User: The target is an antibiotic biosynthesis monooxygenase from Actinomycetes.

Target sequence: MTTPDPVGGPVTFLNIFEIPREDVATFRAGWRERIRLVEDAPGFRGAQLLEAVSDDERFQLVNVTQWDSREAQEAATRTPQLRASVAEARGDQRQRATPNPGFYRVAARVGPTS

Starting nanobody, numbered sequentially along the chain: EVQLVESGGGLVQAGGSLRLSCAASGSISDAKFAGWYRQAPGKQRVVVASITKSDTAHYSNSVKGRFTISRDNAKNTVYLQMNSLKPEDTAVYYCWLYKPGRGDYWGQGTQVTVSS

The predicted pose of the binder on its target:
Amino acid sequence: MTTPDPVGGPVTFLNIFEIPREDVATFRAGWRERIRLVEDAPGFRGAQLLEAVSDDERFQLVNVTQWDSREAQEAATRTPQLRASVAEARGDQRQRATPNPGFYRVAARVGPTS
Amino acid sequence: EVQLVESGGGLVQAGGSLRLSCAASGSISDAKFAGWYRQAPGKQRVVVASITKSDTAHYSNSVKGRFTISRDNAKNTVYLQMNSLKPEDTAVYYCWLYKPGRGDYWGQGTQVTVSS
């Protein structure tokens, strides 16, 4: 019988978006507004939005957020203003996207740590 | 259906303390999250503290080190101890529960006013 892995440690939440090239700028603007709604949320550690270097990449935008735990991220998604903003974005053709979300931890690290 | 009633709000001078209570009309032991939101005049309602079913607490940076969330499942009550209060803490404070499959529950709010 194996001991279950610990839960509730720090995590990185990734959402990897497939977005039509013409919609990237509008989605990026919407993301900036949505992240302001969570930047002071309990357990939030930081965020960045990665943008594809080339127009021909399948995944044009990657949301990266860091949290004290998966539970902190989940609780933050329950805020009424964020939920309204996400629903509005899903109804906006200019913000359409195919999301690919998941939670990750560093499994290995190579190179300088500074 | 669970009803939430906040109490303990009021007027306090900067540097003072208040303890908010949230009495639930039913069990809170199966809530995945309990928490406190606040809404300052002309501002959006934001979360300031949350606590999990296993009593892990998280705080927004604006209140970390000053506020402490706790809960008592036997009394079906959630608490927010608010210390070192500042004028920017002035807001209506709302109790919140989240139960998977049932959704979110909100209290009516209690006013906290911090004078300088």
């Amino acid at each position: 019988m194996t001991t279950p892995d610990p839960v509730g440690g720090p995590v990185t939440f990734l959402n990897i978006f497939e977005i039509p090239r013409e919609d990237v700028a509008t989605f990026r603007a919407g993301w900036r507004e949505r992240i302001r709604l969570v930047e002071d949320a309990p357990g939030f550690r930081g965020a960045q939005l990665l943008e594809a270097v080339s127009d021909d990449e399948r995944f044009q935008l990657v949301n990266v957020t860091q949290w004290d735990s998966r539970e902190a991220q989940e609780a933050a998604t329950r805020t009424p203003q964020l939920r309204a903003s996400v629903a509005e974005a899903r109804g906006d053709q200019r913000q359409r996207a195919t999301p690919n979300p998941g939670f990750y931890r560093v499994a290995a690290r190579v190179g300088p740590t500074s | 259906e669970v009803q939430l009633v906040e109490s303990g709000g009021g007027l306090v001078q900067a540097g003072g303390s208040l303890r908010l209570s949230c009495a639930a009309s039913g069990s809170i032991s199966d809530a995945k999250f309990a928490g406190w939101y606040r809404q300052a005049p002309g501002k959006q309602r934001v979360v300031v503290a949350s606590i999990t079913k296993s009593d892990t607490a998280h705080y927004s940076n604006s209140v970390k080190g000053r506020f402490t969330i706790s809960r008592d499942n036997a009394k079906n009550t959630v608490y927010l101890q608010m210390n070192s209060l500042k004028p920017e803490d002035t807001a209506v404070y709302y109790c919140w529960l989240y139960k998977p499959g049932r959704g979110d529950y909100w209290g009516q709010g209690t006013q906290v006013t911090v004078s300088s």

Structures and binding changes alike are computed predictions, not lab measurements.

If the binder carries F33L, does its binding get stronger?

Expert: No, F33L is predicted to weaken it instead. Phe33, in the binder's CDR1, lies against Glu71, Glu74 and Ala75 on a target helix. Leucine reaches only Glu71, and binder Lys32 also stops packing against Glu74. The framework picks up contacts, including a hydrogen bond from Tyr37 to the target's Ala75 backbone, but these apparently cannot replace the broad ring.

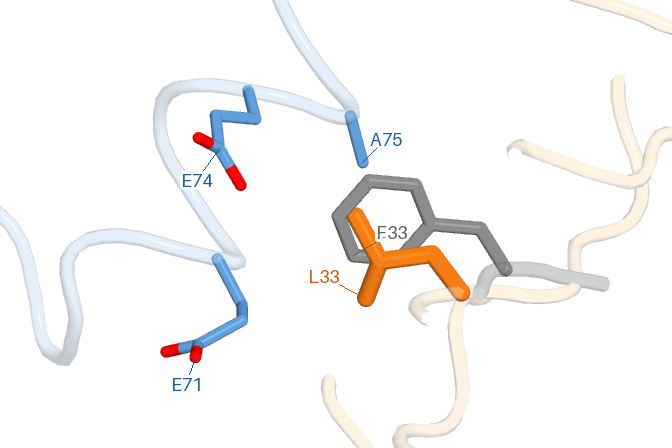
F33L beside target Glu71, Glu74 and Ala75, with the old side chain in gray, the new one in orange and target residues in blue. Each close-up shows one of several predicted models, with close polar atoms joined by dashes; a bond that most other predictions lack is treated as absent in the text.

User: Does replacing the current lead with the T52D mutant improve our hit?

Expert: No, T52D is a large predicted setback. Thr52 in CDR2 rests against the target's Glu71, and with aspartate there the binder has no reliable placement. A likely cause is repulsion between the new carboxylate and that glutamate.

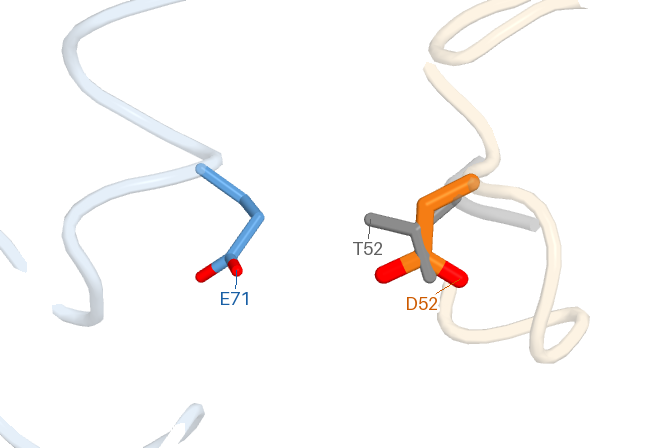
T52D beside target Glu71.

User: Can you tell me whether Y98L improves or worsens binding?

Expert: Y98L worsens the current lead's predicted binding sharply. Tyr98 in CDR3 packs against the target's Arg78, while the leucine mutant finds no convincing fit. An aromatic face is a good partner for arginine, and this particular design may have too little support elsewhere to spare it.

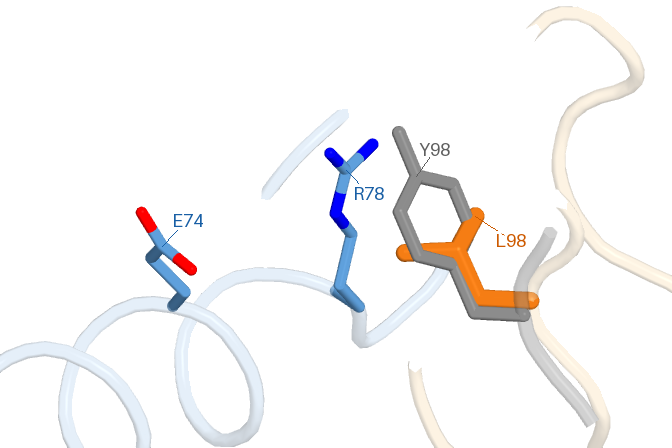
Y98L with target Glu74 and Arg78.

User: Is binding impaired by D104P?

Expert: Yes, D104P is predicted to impair it severely. Asp104 in CDR3 forms a salt bridge with the target's Arg78. Proline removes the charge and restricts the loop's backbone, and either effect could explain why the mutant's position on the target becomes uncertain.

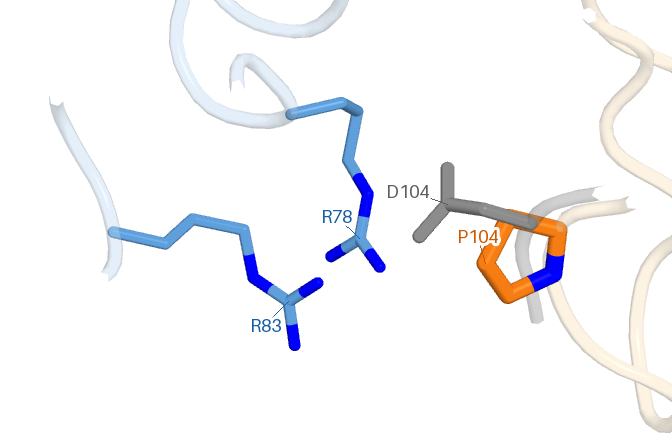
D104P laid onto the earlier design's pose, with target Arg78 and Arg83.

User: What is your verdict on Y59L: a help, a hindrance or neither?

Expert: Neither, really, as Y59L leaves predicted binding about level. Tyr59 in CDR2 only grazes the target's Pro42 and Gly43, and leucine does the same. Nearby, binder Ser60 gains contact with Pro42 while binder His58 loses Gly43. The ring seems dispensable here, but with no gain the starting design remains the current lead.

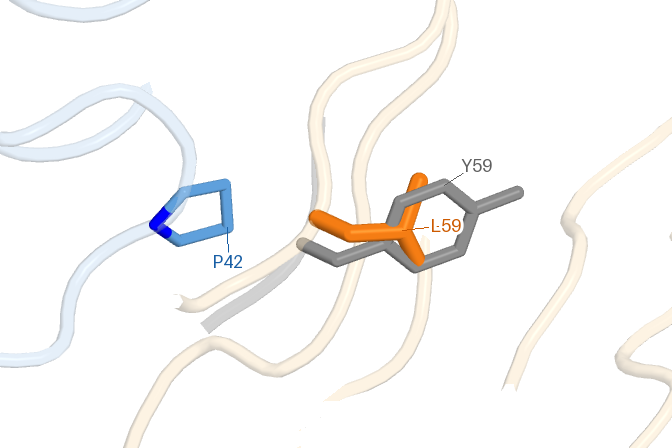
Y59L near target Pro42.

User: If the binder carries H58Q, does it bind more strongly?

Expert: No, H58Q is expected to weaken binding. His58 in CDR2 sits against the target's Pro42, Gly43, Asp68 and Ala72 and hydrogen-bonds to its Ser69. Glutamine can form hydrogen bonds too, yet the mutant has no well-defined docking, which suggests that the flat ring matters.

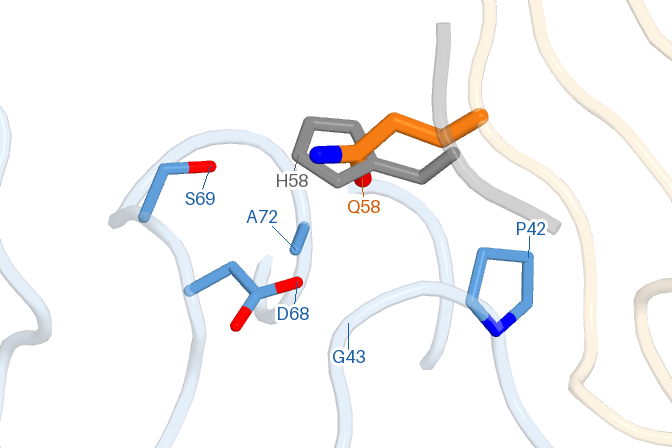
H58Q among target Pro42, Gly43, Asp68, Ser69 and Ala72.

User: Would the Y98R mutant be an improvement on the current lead?

Expert: No, Y98R is a major setback in the predictions. The CDR3 tyrosine that lies against the target's Arg78 becomes another arginine, and no dependable complex emerges. Both lost packing and like-charge repulsion could contribute.

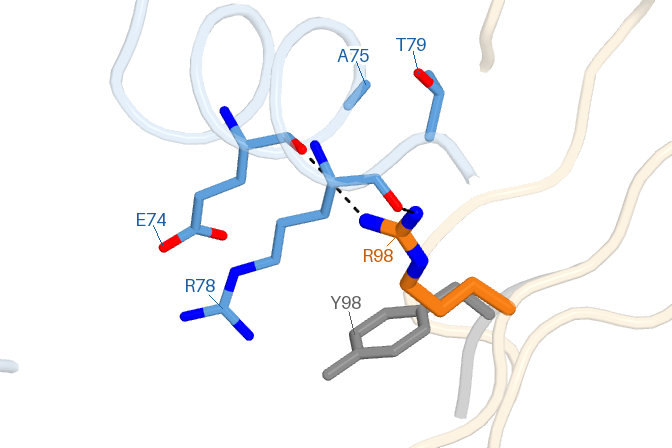
Y98R with target Glu74, Ala75, Arg78 and Thr79.

User: Does H58Y improve or worsen binding?

Expert: Neither; H58Y looks neutral in the predictions. The CDR2 tyrosine keeps histidine's contacts with the target's Pro42, Asp68 and Ala72, along with the hydrogen bond to Ser69. It gives up Gly43 and adds packing against Ser69. Set beside the glutamine result, this supports a preference for a ring that can hydrogen-bond. The current lead keeps His58.

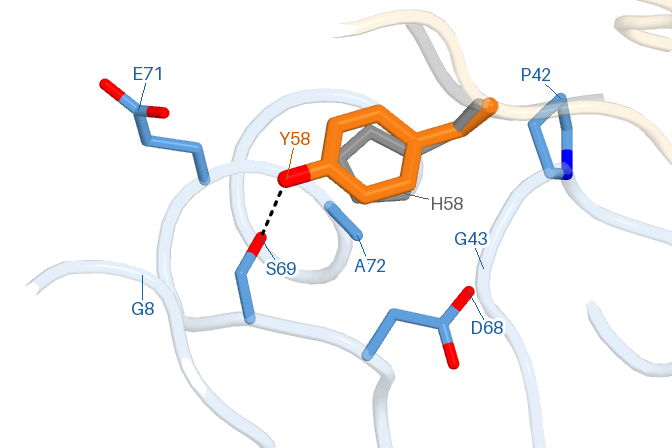
H58Y among target residues including Pro42, Gly43, Asp68, Ser69 and Ala72.

User: Does F33E impair binding?

Expert: Yes, F33E greatly impairs modelled binding. The CDR1 ring covering the target's Glu71, Glu74 and Ala75 is gone, and the binder no longer settles into a clear position. This fares worse than leucine, plausibly because it also puts a negative charge beside two glutamates.

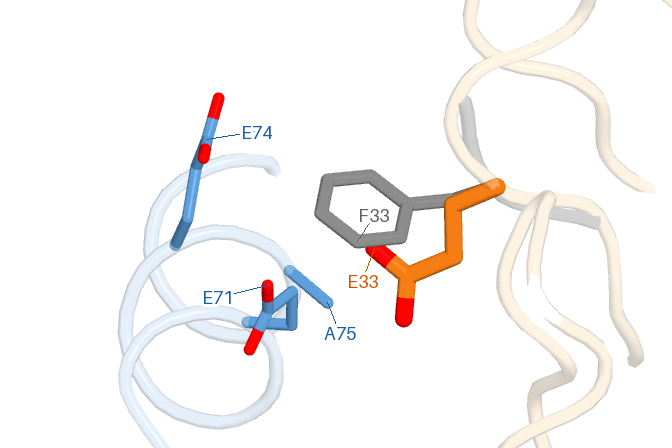
F33E laid onto the earlier design's pose, with target Glu71, Glu74 and Ala75.

User: Is Y98E a help, a hindrance or neither?

Expert: Y98E is a serious predicted hindrance. Glutamate might look like a partner for the target's Arg78, which the CDR3 tyrosine contacts, but the mutant cannot be placed with any certainty. A possible salt bridge apparently does not replace the packing, and the target's nearby Glu74 may repel the new charge.

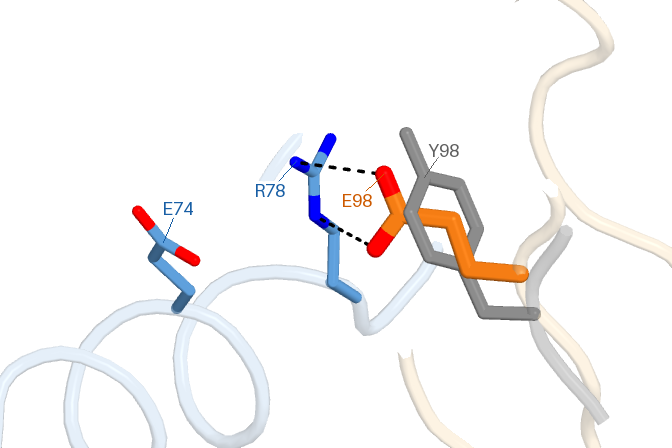
Y98E with target Glu74 and Arg78.

User: If the binder carries P100D, does binding get stronger?

Expert: No, P100D is predicted to make it much weaker, with no settled binding mode. Pro100 in CDR3 has no consistent contact with the target, so contacts do not explain this. Proline may hold the loop in a useful shape, or the added charge may be unwelcome.

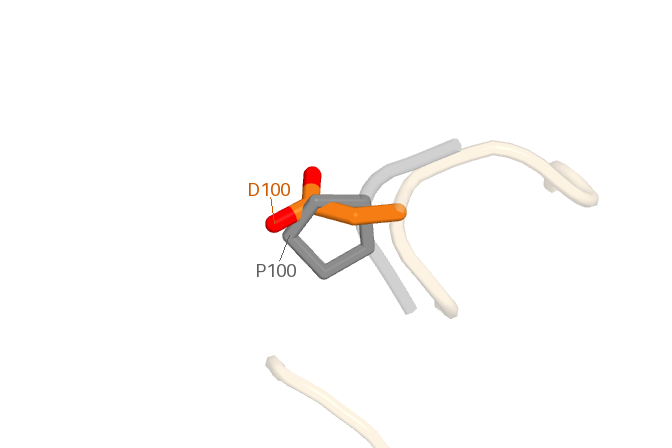
P100D, with no target residue close enough to be drawn.

User: Does trading the current lead for the Y59K mutant improve our hit?

Expert: No, Y59K is a large computed setback. The CDR2 tyrosine only brushes the target's Pro42 and Gly43, yet lysine leaves the docking unresolved. Such light contacts hardly account for that. Since leucine is tolerated, the position may need an uncharged, fairly hydrophobic side chain.

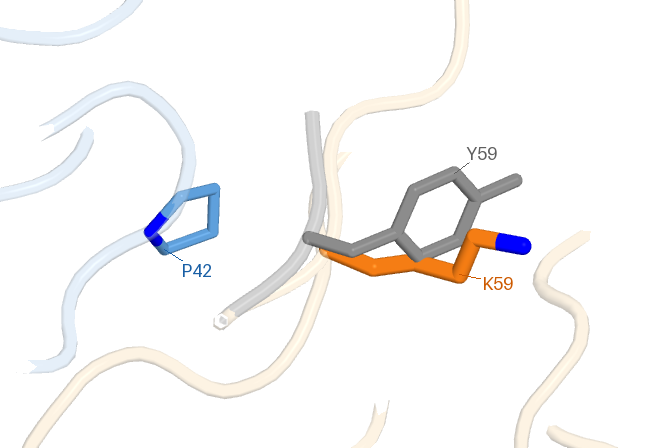
Y59K near target Pro42.

User: Can you tell me whether Y98K makes binding better or worse?

Expert: Y98K makes predicted binding far worse. The CDR3 tyrosine's contact with the target's Arg78 gives way to an uncertain complex. Lysine could in principle pair with the target's Glu74, but it would also sit near Arg78. Charges of both signs fare badly here, suggesting that this position serves mainly for packing.

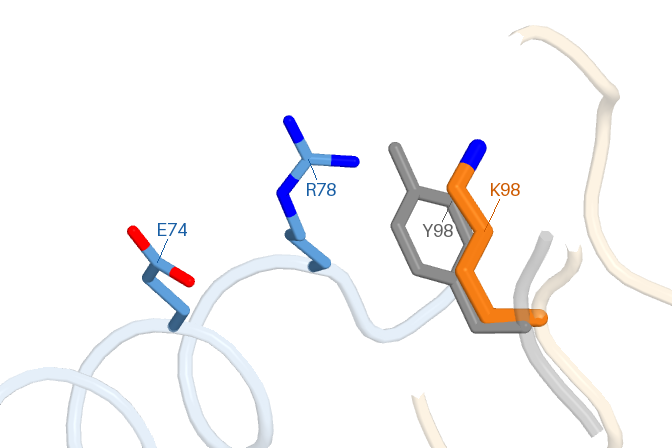
Y98K with target Glu74 and Arg78.

User: Is binding impaired by S50F?

Expert: Not at all; S50F enhances predicted binding, and this mutant becomes the current lead. Ser50 in CDR2 scarcely reaches the target's Pro42 and Ala75, whereas phenylalanine packs against both. The ring probably fills a nonpolar gap between the target's loop and helix.

The surroundings shift too. Binder Tyr37 gains a hydrogen bond to the target's Ala75 backbone, binder Arg45 replaces Tyr37 against target Pro80, and binder Val46 meets target Leu37. Binder His58 loses its hold on the target's Pro42 and Gly43.

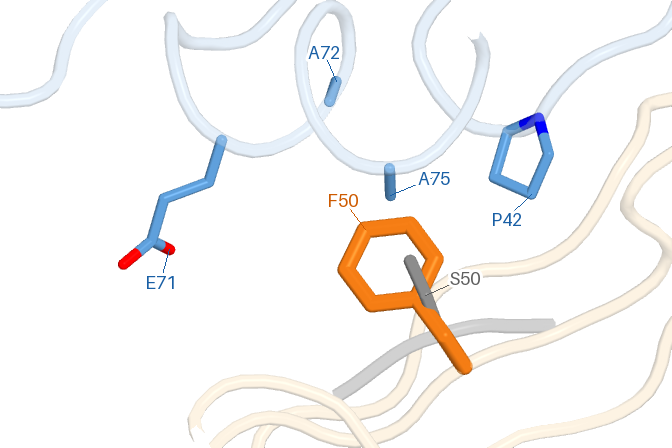
S50F with target Pro42, Glu71, Ala72 and Ala75.

User: What is your verdict on D104S: a help, a hindrance or neither?

Expert: D104S is a major hindrance to predicted binding. In the current lead, Asp104 of CDR3 lies against the target's Arg78 and forms salt bridges with both Arg78 and Arg83. Serine is polar but neutral, and the mutant lacks a trustworthy fit. It imposes none of proline's backbone restriction, so lost charge is the likelier common cause.

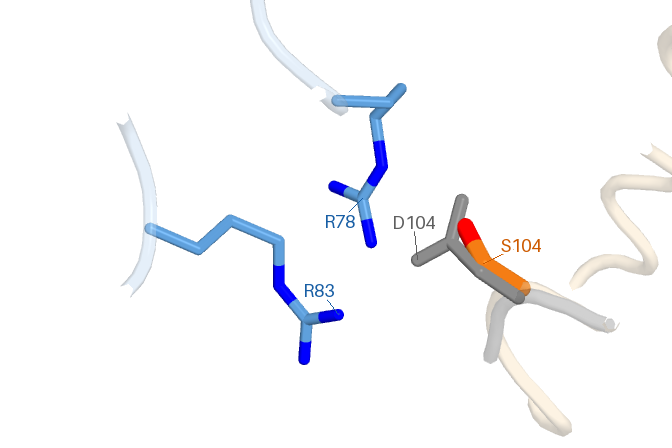
D104S laid onto the earlier design's pose, with target Arg78 and Arg83.

User: If the binder carries D104T, does binding strengthen?

Expert: No, D104T is expected to weaken it greatly. Threonine offers a hydroxyl and a methyl group, but cannot reproduce the salt bridges to the target's Arg78 and Arg83, and the binder's placement is again unclear. This also points to a need for negative charge at this CDR3 position.

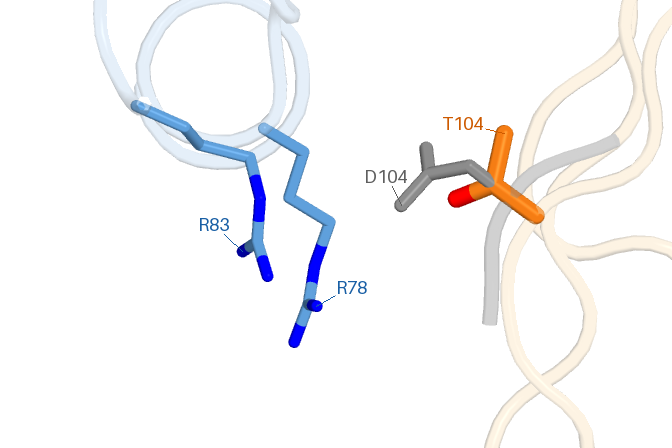
D104T with target Arg78 and Arg83.

User: Does adding Y98L to the current lead, which now carries S50F, improve our hit?

Expert: Yes, here Y98L is a predicted improvement, and the double mutant becomes the current lead. Tyr98 packs against the target's Arg78, while leucine at this CDR3 position meets both Arg78 and Glu74, probably along their nonpolar stems. Binder Phe50 also extends its contact to the target's Ala72.

The same swap is very damaging in the starting design, and S50F is the only difference. Phe50 may anchor the binder well enough for the smaller leucine to allow a closer fit.

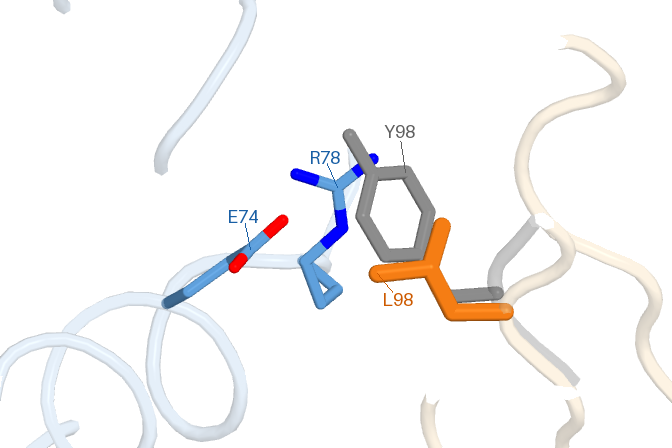
Y98L in the S50F background, with target Glu74 and Arg78.

User: Which design comes out best overall?

Expert: S50F+Y98L, which is predicted to bind far better than the starting nanobody, although confidence in its modelled interface is only moderate.

Its sequence: EVQLVESGGGLVQAGGSLRLSCAASGSISDAKFAGWYRQAPGKQRVVVAFITKSDTAHYSNSVKGRFTISRDNAKNTVYLQMNSLKPEDTAVYYCWLLKPGRGDYWGQGTQVTVSS

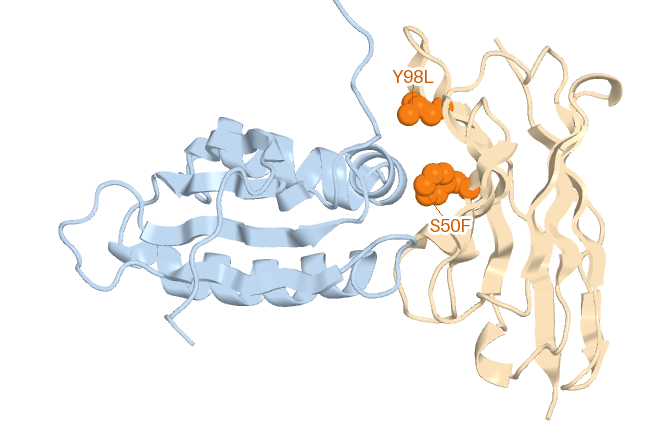
The whole final complex, with the target in pale blue, the binder in pale orange and the S50F+Y98L side chains as orange spheres.

User: What does this target want from a binder?

Expert: The predictions favor nonpolar packing along the target's helix from Glu71 to Ala75 and against its neighboring Pro42, supplied by the binder's Phe33 and Phe50. They also favor matched charges: binder Asp104 faces target Arg78 and Arg83, and binder Lys32, which is not varied, pairs with target Glu74. The binder's Trp96, Leu98 and Trp106 surround Arg78, with leucine preferred over tyrosine only once Phe50 is present.

The framework contributes as well, though no swap tests it. Binder Tyr37 hydrogen-bonds to the target's backbone at Ala75 and Arg78, binder Gln44 to target Gln81, and binder Ser60 and Ser62 to target Asp40, while binder Val46 and Val47 add nonpolar contact.

Results in the starting design favor keeping Pro100, a ring at binder position 58 and a hydrophobic residue at 59. The predictions argue against acids at binder positions 33 and 52 near the target's glutamates, a smaller side chain at 33, either charge at 98, and losing the carboxylate at 104.